# Reading a minibinder against the chaperone Skp, one replacement at a time

The target is Skp from Ferrimonas, a periplasmic chaperone that keeps outer membrane proteins from aggregating on their way to the membrane. The chain used here is:

Target sequence: MKKVIATAALMLATLAPAAHAEQKIAVIDMGAVIAQHPEREAVAQKMEQDFAERIAAVRSLQEELQELAQKMQKDAALMSDAQKTEMERKGQSLQADLQLKGQALEEDMQKRQNDEQRKILMQVQGAIQTVAEQGGYDIVLEARSVVFADEQHNISAKVLEAVTKGN

The binder is a 64-residue minibinder with three helices joined by loops.

Starting design: SDEEEERAVRERLVAALRARGHPDPEKAAEIQARILRVLRQFPRQFLPPGDDSPYRREVEYFLR

A model of the two together, with the target as the first chain:
């Protein structure tokens, strides 16, 4: 009986270290990775270029409305009641067009911003999966959710590198 | 902070539009401020920290 007990205890002791070696946890600072994304400036420049004409169109409508108002003020003494009414109708039409185009521009810019954010997030998430698979990590935690992690567990730099190569 | 800066910019926009004789300076300034808000938020997500040059550029244009 004593020899059988000793043999069983030895086998259990040899199995425990292997189990701990297979569970790896990584930590990532998602905010830092997103903020340092290599395409961030290029995305900003493209969005600015894509909306430049529509921003200019809104400016032109405001200038046209201003010119109309100055003309009405300058020429008021020379205008009939019918002429004043027609200029007021044109002013109301320009203001309505300005409001419509300005609001559409704002909505489209916000949608584009949200779409580009979503693309960057998806790229980072794909890079996390790649780095986790390559490093044998079983779980990746957000740095803000962890009270302490040794820097060797931080994969933020590796994930950022993977995002850069995927470009 | 951001709300205070946005209010200050909006007030400057109203004043500039009124000085130029705009018929509804508060409505026009509201439209400009909405566009400027998006331009301000965009650099914070996509440009290097502290770079808000597209926002600054458009604020200056609208105040002309």
């Amino acid at each position: 009986m004593k020899k059988v007990i000793a043999t069983a205890a030895l086998m259990l002791a040899t199995l425990a270290p292997a189990a701990h070696a297979e569970q790896k946890i990584a930590v990532i600072d998602m905010g830092a990775v997103i903020a340092q994304h290599p395409e961030r400036e290029a995305v900003a420049q493209k969005m600015e270029q894509d909306f430049a004409e529509r921003i200019a169109a809104v400016r032109s409508l405001q200038e046209e409305l201003q010119e109309l108002a100055q003309k009405m003020q300058k020429d008021a003494a020379l205008m009939s009641d019918a002429q004043k009414t027609e200029m007021e109708r044109k002013g109301q039409s320009l203001q309505a067009d300005l409001q419509l185009k300005g609001q559409a521009l704002e909505e489209d810019m916000q949608k584009r911003q949200n779409d580009e954010q979503r693309k960057i997030l998806m790229q980072v998430q794909g890079a996390i999966q790649t780095v986790a698979e390559q490093g044998g990590y079983d779980i990746v935690l957000e740095a803000r959710s962890v009270v302490f992690a040794d820097e060797q567990h931080n994969i933020s730099a590796k994930v950022l590198e993977a995002v850069t190569k995927g470009n | 902070s951001d709300e205070e800066e946005e209010r200050a910019v909006r007030e400057r926009l109203v004043a500039a539009l009124r000085a130029r004789g705009h018929p509804d300076p508060e409505k026009a300034a509201e439209i400009q401020a909405r566009i400027l808000r998006v331009l301000r938020q965009f650099p914070r997500q996509f440009l290097p920290p502290g770079d808000d040059s597209p926002y600054r550029r458009e604020v200056e244009y609208f105040l002309r």

How does it sit on Skp? The model cannot say with any assurance, so the starting design has no trustworthy contacts to describe. Its sequence does offer some clues: helix 2 carries a run of greasy side chains, and also a proline, Pro43.

Each step below tries one or two replacements on the working design, the best version so far. Structures and binding effects alike are computed: plausible estimates from a prediction model, with nothing measured in a laboratory.

## Pro43Tyr

What happens when the proline in helix 2 becomes a tyrosine? Computed binding goes up by a large margin, and Pro43Tyr joins the working design. Before the change there is no reliable placement to read. Afterwards there is one, and the binder's Tyr43 rests against the target's Ala44. A likely reason is that proline fits poorly inside a helix, while tyrosine is at ease there and brings an aromatic ring.

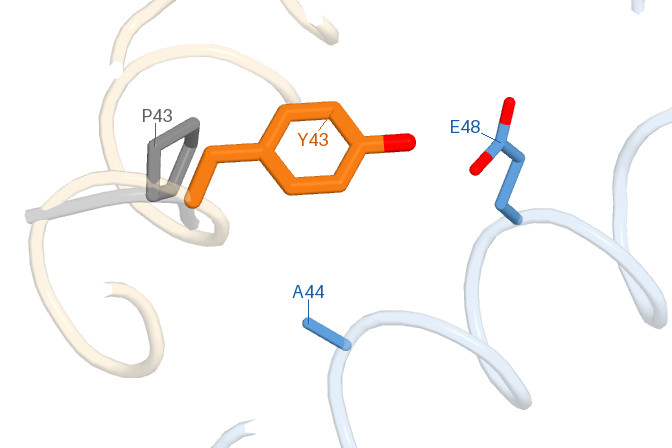
Pro43Tyr near target residues Ala44 and Glu48, with the old side chain in gray, the new one in orange and the target in blue. These views use one predicted model apiece and draw its polar contacts as dashes; only those that persist from model to model count as bonds in the text.

## Gln32Leu + Val38Ala

Can helix 2 trade a polar side chain for a greasy one at position 32, and a larger greasy one for a smaller one at 38? Predicted binding hardly moves, so the working design stays as it is. Gln32 hydrogen-bonds to the target's Gln62 and lies against it; Leu32 makes only light contact with Val58, Gln62 and Leu98. Ala38 still reaches Met109, as Val38 does. Lys27 gains contacts with Gln99 while Tyr43 loses Ala44, so the gains and losses may roughly cancel.

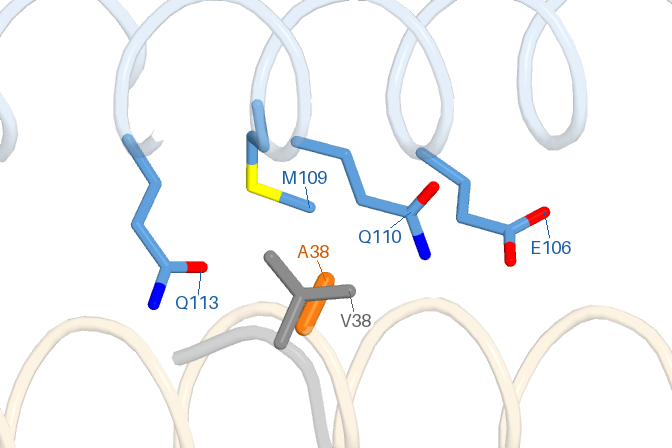
Val38Ala near target residues Glu106, Met109, Gln110 and Gln113.

## Ile31His + Phe42Met

How do two greasy positions on helix 2 respond when one receives a partly polar ring and the other a flexible, sulfur-containing chain? The pair is predicted to weaken binding severely, and neither replacement is kept. In the working design, Ile31 packs against the target's Leu98 and Gln99, and Phe42 covers Val43, Met47, Arg112 and Gln113. With both changed, the model no longer finds a placement it trusts. Histidine's polarity may suit a greasy contact badly, but the pair leaves the blame unassigned.

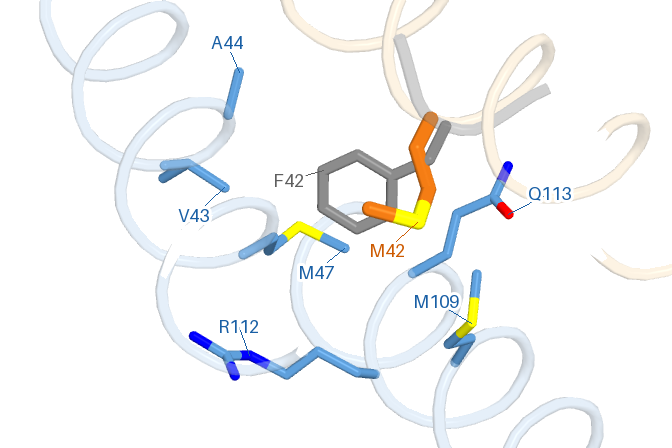
Phe42Met near target residues Val43, Ala44, Met47, Met109, Arg112 and Gln113.

## Arg20Tyr + Gln45Glu

What if helix 1 gives up an arginine for a tyrosine while helix 2 swaps a neutral glutamine for a negative glutamate? This version is expected to be a far weaker binder, and the working design does not change. Arg20 hydrogen-bonds to the target's Gln66, and its backbone bonds to Gln70. Gln45 hydrogen-bonds to Gln113 and Gln117. The new version has no dependable placement, so the fate of these contacts is unknown. Both replacements remove a side chain with a polar partner, which may matter, though their shares cannot be separated here.

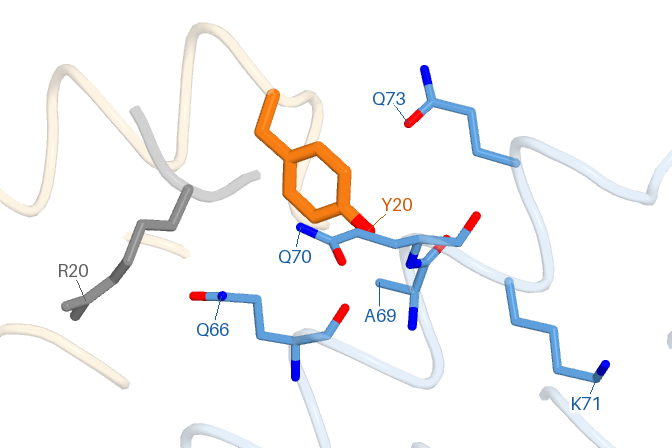
Arg20Tyr, laid onto the earlier design's pose, near target residues Gln66, Ala69, Gln70, Lys71 and Gln73.

## Gln41Phe + Phe46Tyr

Does helix 2 gain from an extra aromatic ring at 41 and a hydroxyl on the ring at 46? Computed binding drops steeply, and both replacements are dropped. Gln41 only grazes the target's Gln110 and Gln113. Phe46 is far busier, packing against Arg40, Val43, Glu116, Gln117 and Ile120, with its backbone bonded to Arg40. No reliable placement survives the double change. Tyrosine's added polarity might disturb the packing at 46, but the new phenylalanine could equally be at fault.

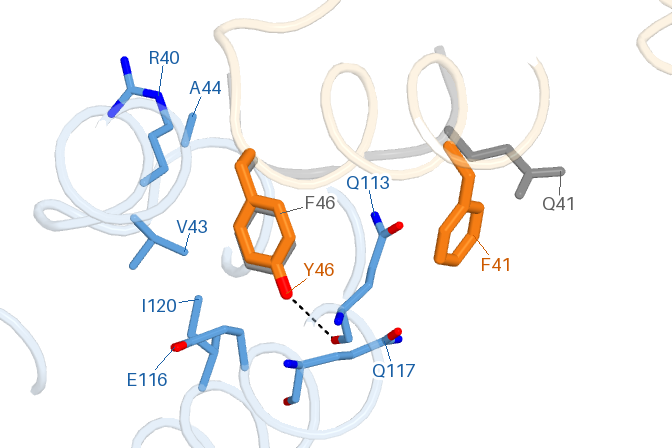
Gln41Phe and Phe46Tyr near target residues Arg40, Val43, Ala44, Gln113, Glu116, Gln117 and Ile120.

## His22Lys + Arg34Tyr

Could a lysine serve in the loop after helix 1, alongside a tyrosine in place of helix 2's Arg34? The answer is a large predicted loss of binding, so the working design carries on without them. His22 lies on the target's Leu65 and Gln66, while Arg34 sits against Glu106. With both replaced, the model again fails to settle on a placement. Tyr34 lacks the positive charge that suits Glu106, a possible factor, but the two changes cannot be told apart.

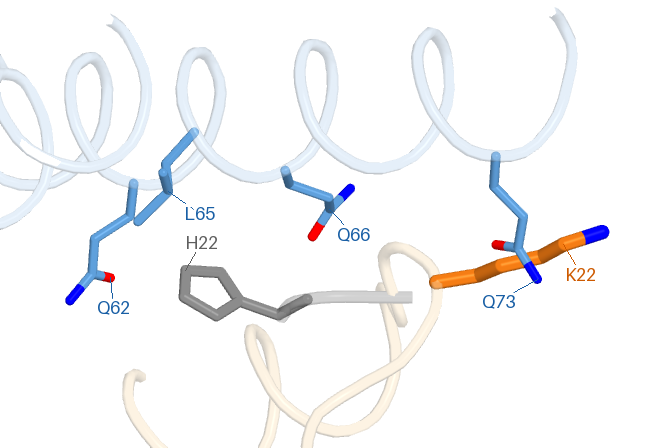
His22Lys, laid onto the earlier design's pose, near target residues Gln62, Leu65, Gln66 and Gln73.

## Ala33Met + Glu58Gln

What does a longer greasy side chain at 33 in helix 2 do when helix 3 also loses a negative charge at 58? Computed binding goes up clearly, and both replacements enter the working design. Position 33 has no lasting contact with the target before or after. At 58, the old glutamate sits near the target's Glu48, and two negative charges repel. Gln58 removes that clash and hydrogen-bonds to Glu48. This is the easier half to explain, but the two were never tried apart, and some packing by Phe42, Tyr43 and Phe62 is lost.

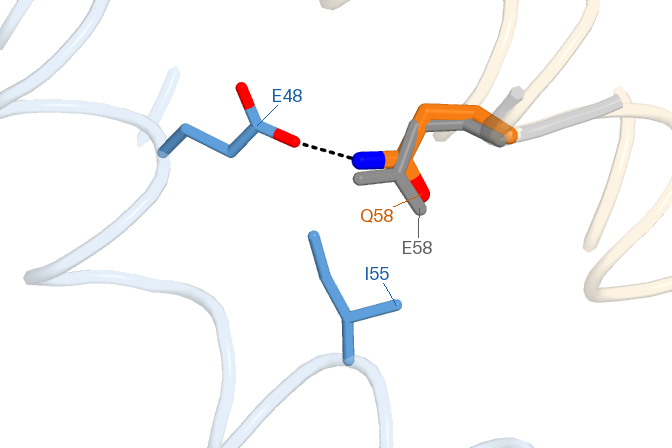
Glu58Gln near target residues Glu48 and Ile55.

## His22Val + Gln32Leu

How does the design fare with greasy side chains at both 22, in the loop, and 32, in helix 2? It is predicted to strengthen binding by a clear margin, and both replacements are carried forward. Val22 keeps the contacts His22 has with the target's Leu65 and Gln66. Leu32 gives up the hydrogen bond to Gln62 but still packs on it. Nearby, Leu17 now touches Gln66 and Arg20 packs on Gln70. Valine's greasy surface may suit Leu65 better than histidine, though the credit belongs to the pair.

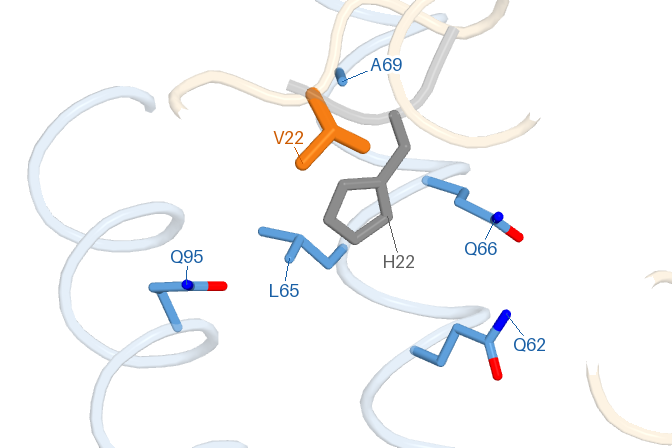
His22Val near target residues Gln62, Leu65, Gln66, Ala69 and Gln95.

## Leu39Thr + Phe46Leu

Can helix 2 manage with a smaller, more polar side chain at 39 and a ring-free one at 46? Computed binding falls heavily, and the working design keeps Leu39 and Phe46. Leu39 packs on the target's Ile55 and Met109, whereas Thr39 only brushes Met109. Leu46 still packs on Arg40 and Val43 and adds Ala44, but loses Glu116 and Ile120. The shared loss of greasy surface is a reasonable explanation, without showing which position costs more.

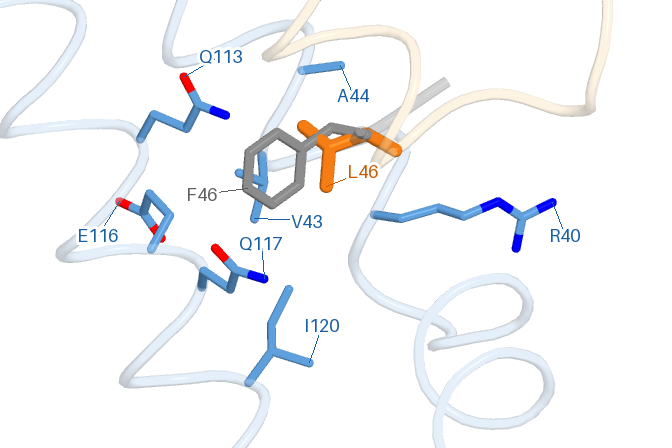
Phe46Leu near target residues Arg40, Val43, Ala44, Gln113, Glu116, Gln117 and Ile120.

## Ile31Phe

Would a bulkier greasy side chain fill the space at position 31 better? With Ile31Phe, the binder is expected to be much weaker, and isoleucine stays. This replacement stands alone, so the effect belongs to it. Ile31 touches the target's Leu98, Gln99, Gly102 and Gln103; Phe31 keeps only Gln99. The ring is probably too big for a site that isoleucine fits, which shows that greasiness alone is not enough.

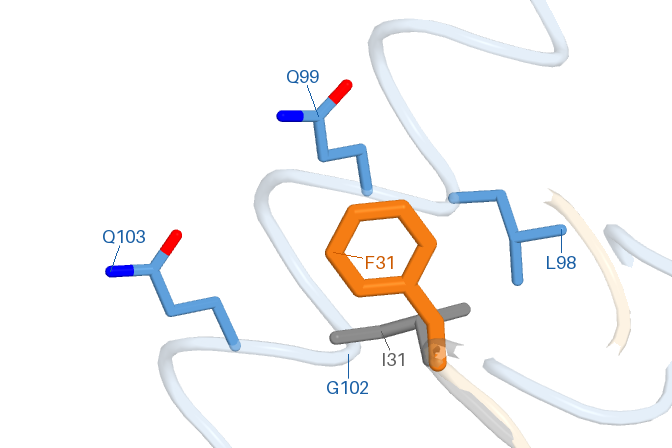
Ile31Phe near target residues Leu98, Gln99, Gly102 and Gln103.

## Val22Lys + Tyr61Arg

What follows from placing positive charges at 22, in the loop, and 61, in helix 3? Predicted binding declines by a large amount, and the working design is left alone. Val22's packing on the target's Leu65 and Gln66 gives way to a faint touch on Gln92. Tyr61 packs on Ile55 and Arg59, while Arg61 loses Ile55 and brings its positive charge close to that of Arg59. Like charges repel, a plausible part of the cost, but the lysine may contribute too.

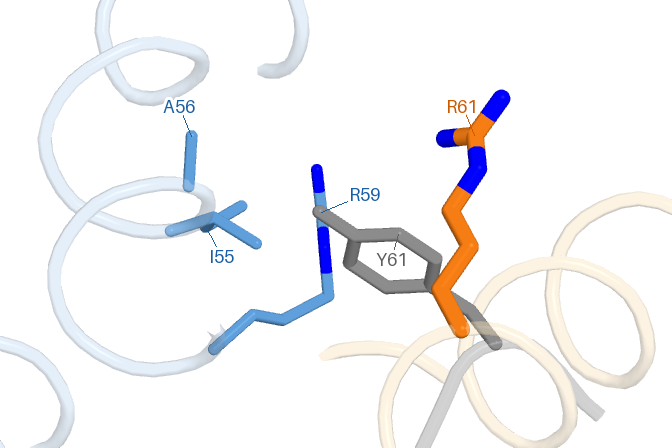
Tyr61Arg near target residues Ile55, Ala56 and Arg59.

## Phe42Asn + Leu47Ile

Does the end of helix 2 accept a small polar side chain at 42, with a reshaped greasy one at 47 in the loop beyond? The pair is predicted to weaken binding plainly, though not drastically, and is not kept. Phe42 packs on the target's Val43, Ala44, Met47 and Gln113; Asn42 keeps only Ala44 and Met47. Ile47 still packs on Ala44 but loses its backbone hydrogen bond to Arg40. Asparagine offers much less greasy surface, which probably hurts, with Ile47's share unknown.

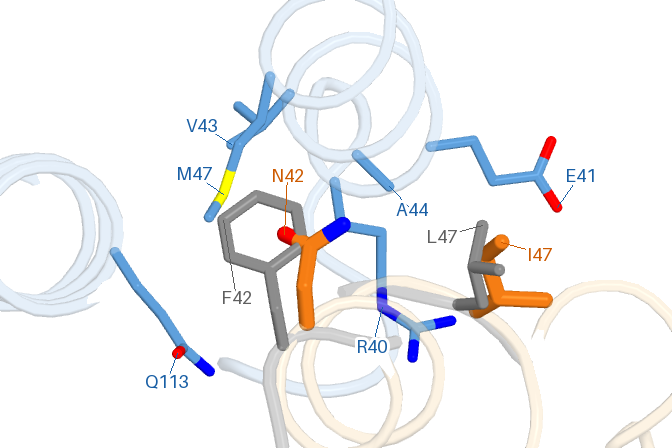
Phe42Asn and Leu47Ile near target residues Arg40, Glu41, Val43, Ala44, Met47 and Gln113.

## Ile35Arg + Phe62Trp

Is there room for a charge at 35 in the middle of helix 2, together with a larger ring at 62 in helix 3? Computed binding takes a large fall, and neither replacement goes forward. Ile35 packs on the target's Val58, Gly102, Leu105 and Met109. Arg35 instead forms a salt bridge with Glu106. Trp62 keeps Arg59 but loses Ile55, and the whole binder shifts. One new salt bridge may not repay the lost greasy packing, yet the tryptophan could also be driving the shift.

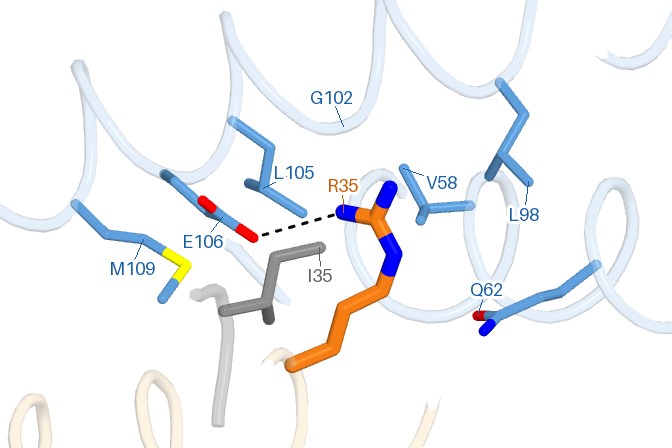
Ile35Arg near target residues Val58, Gln62, Leu98, Gly102, Leu105, Glu106 and Met109.

## Lys27Arg + Ala28Val

What difference does it make to keep the charge at 27 but change its shape, while adding a little bulk at 28? Almost none: predicted binding is about level, and the working design remains unchanged. Lys27 packs on the target's Gln99 and bonds to it through its backbone; Arg27 hydrogen-bonds to the same residue. Val28 packs on Gln95, where Ala28 has only light contacts. Such conservative changes preserve the general chemistry, which fits the flat result.

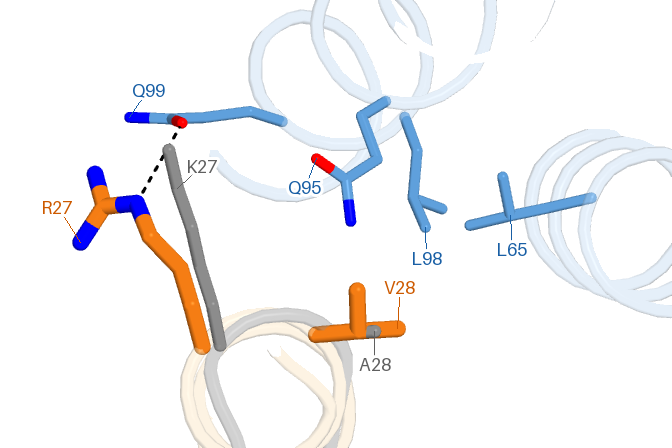
Lys27Arg and Ala28Val near target residues Leu65, Gln95, Leu98 and Gln99.

## Phe42Tyr

Can position 42 keep its ring and also carry a hydroxyl? Tyrosine here makes for a predictably weaker binder by a plain margin, so Phe42 stays. The local contacts do not explain this: Tyr42 still packs on the target's Val43, Ala44, Met47 and Gln113, and even adds a hydrogen bond to the backbone of Val43. Farther away, Arg20 loses its contacts with Gln70 and comes near the like-charged Arg59. Whether the hydroxyl causes that change is unclear.

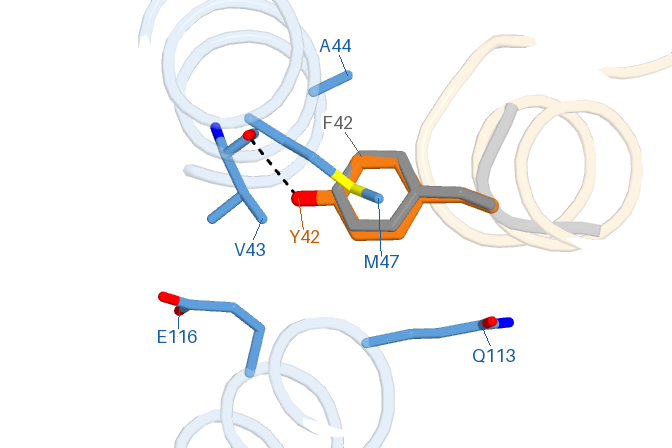
Phe42Tyr near target residues Val43, Ala44, Met47, Gln113 and Glu116.

## Arg20Leu

Might a greasy side chain do better than arginine at position 20 in helix 1? Computed binding drops by a large amount, and this time no second replacement shares the blame; arginine stays. Arg20 packs on the target's Gln66 and Gln70, with a backbone-to-backbone hydrogen bond to Gln70. Leu20 turns to Leu68, Ala69 and Met72 instead, and Val22 loses Leu65 and Gln66. Arginine probably suits the polar glutamines better, while leucine favors a different, greasier neighborhood.

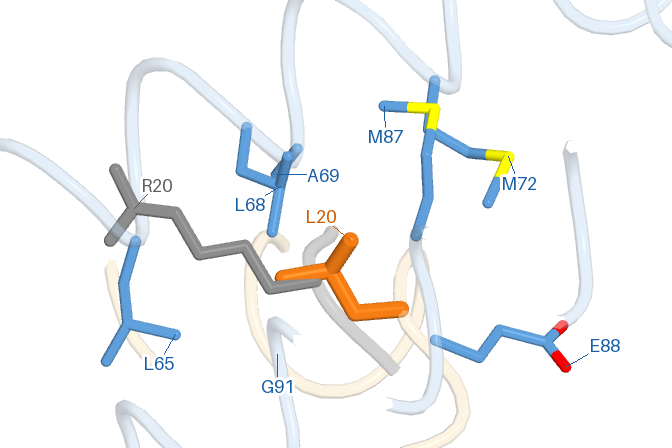
Arg20Leu, with the old binder laid onto the new pose, near target residues Leu65, Leu68, Ala69, Met72, Met87, Glu88 and Gly91.

## Leu47Lys + Arg64Gln

Does a positive charge at 47 help near the target's acidic residues, with one removed at 64 near the chain's end? Predicted binding stays roughly where it was, so the working design keeps Leu47 and Arg64. Lys47 holds the old contacts with Arg40 and Ala44 and adds salt bridges with Glu41 and Glu48. Gln64 keeps the backbone hydrogen bond to Arg59. Ile31, however, loses contacts with Leu98 and Gln103, which may offset the new attraction.

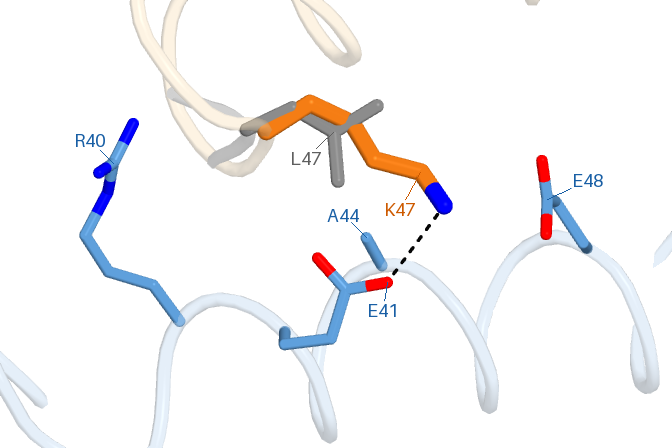
Leu47Lys near target residues Arg40, Glu41, Ala44 and Glu48.

## Phe62Asn

What does helix 3 lose if its phenylalanine at 62 becomes a small polar asparagine? A great deal, by prediction: the change is expected to give a far weaker binder, and Phe62 remains. Phe62 packs on the target's Ile55 and Arg59, and its backbone bonds to Gln62. Asn62 barely meets Arg59. As the only replacement in this step, it points to the ring itself, whose greasy surface asparagine cannot supply.

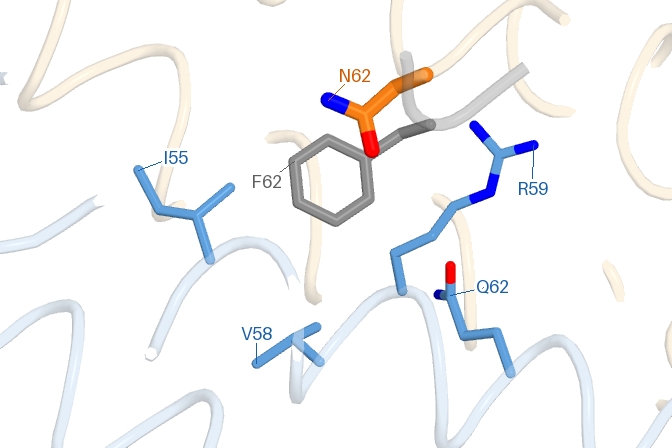
Phe62Asn near target residues Ile55, Val58, Arg59 and Gln62.

## The design that comes out ahead

The best computed design combines Pro43Tyr, Ala33Met, Glu58Gln, His22Val and Gln32Leu. It is predicted to bind far better than the start, with a placement the model trusts.

Final design: SDEEEERAVRERLVAALRARGVPDPEKAAEILMRILRVLRQFYRQFLPPGDDSPYRRQVEYFLR

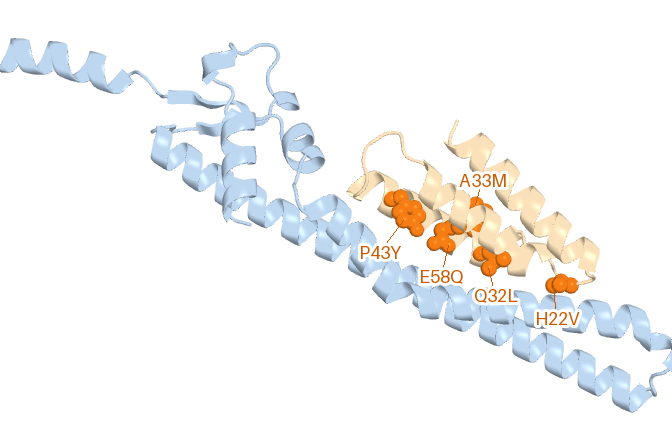
The whole final complex, with the target in pale blue, the binder in pale orange and the side chains that differ from the start as orange spheres.

## What this target wants from a binder

The predictions favor a helix 2 that presents a continuous greasy face to Skp. Ile31, Ile35, Leu39, Phe42 and Phe46 carry much of it, and every replacement tried at these positions came with weaker computed binding. The evidence is cleanest at 31, where phenylalanine alone does badly, and at 42, where tyrosine alone does. At 35, 39 and 46 the changes always came in pairs, so the case is suggestive. Shape counts as well as greasiness.

On helix 3, the predictions favor an aromatic ring at 62; asparagine alone is costly there. Tyr61 also looks useful beside Ile55 and Arg59, and a positive charge near Arg59 looks unwise, though that was tested only in a pair.

Helix 1 and its loop ask for something different. Arg20 suits the glutamines at 66 and 70, and leucine alone is a poor substitute. At 22, valine appears in a successful pair, while lysine appears in two failed ones.

Near Glu48, a neutral side chain at 58 seems preferable to a negative one, and at 43 tyrosine is strongly favored over proline. Positions 27, 28 and 64 look tolerant of the mild changes tried, and 47 accepts lysine without clear gain. Overall, the predictions favor protecting the greasy core, matching polar side chains to the glutamines, and avoiding like charges face to face.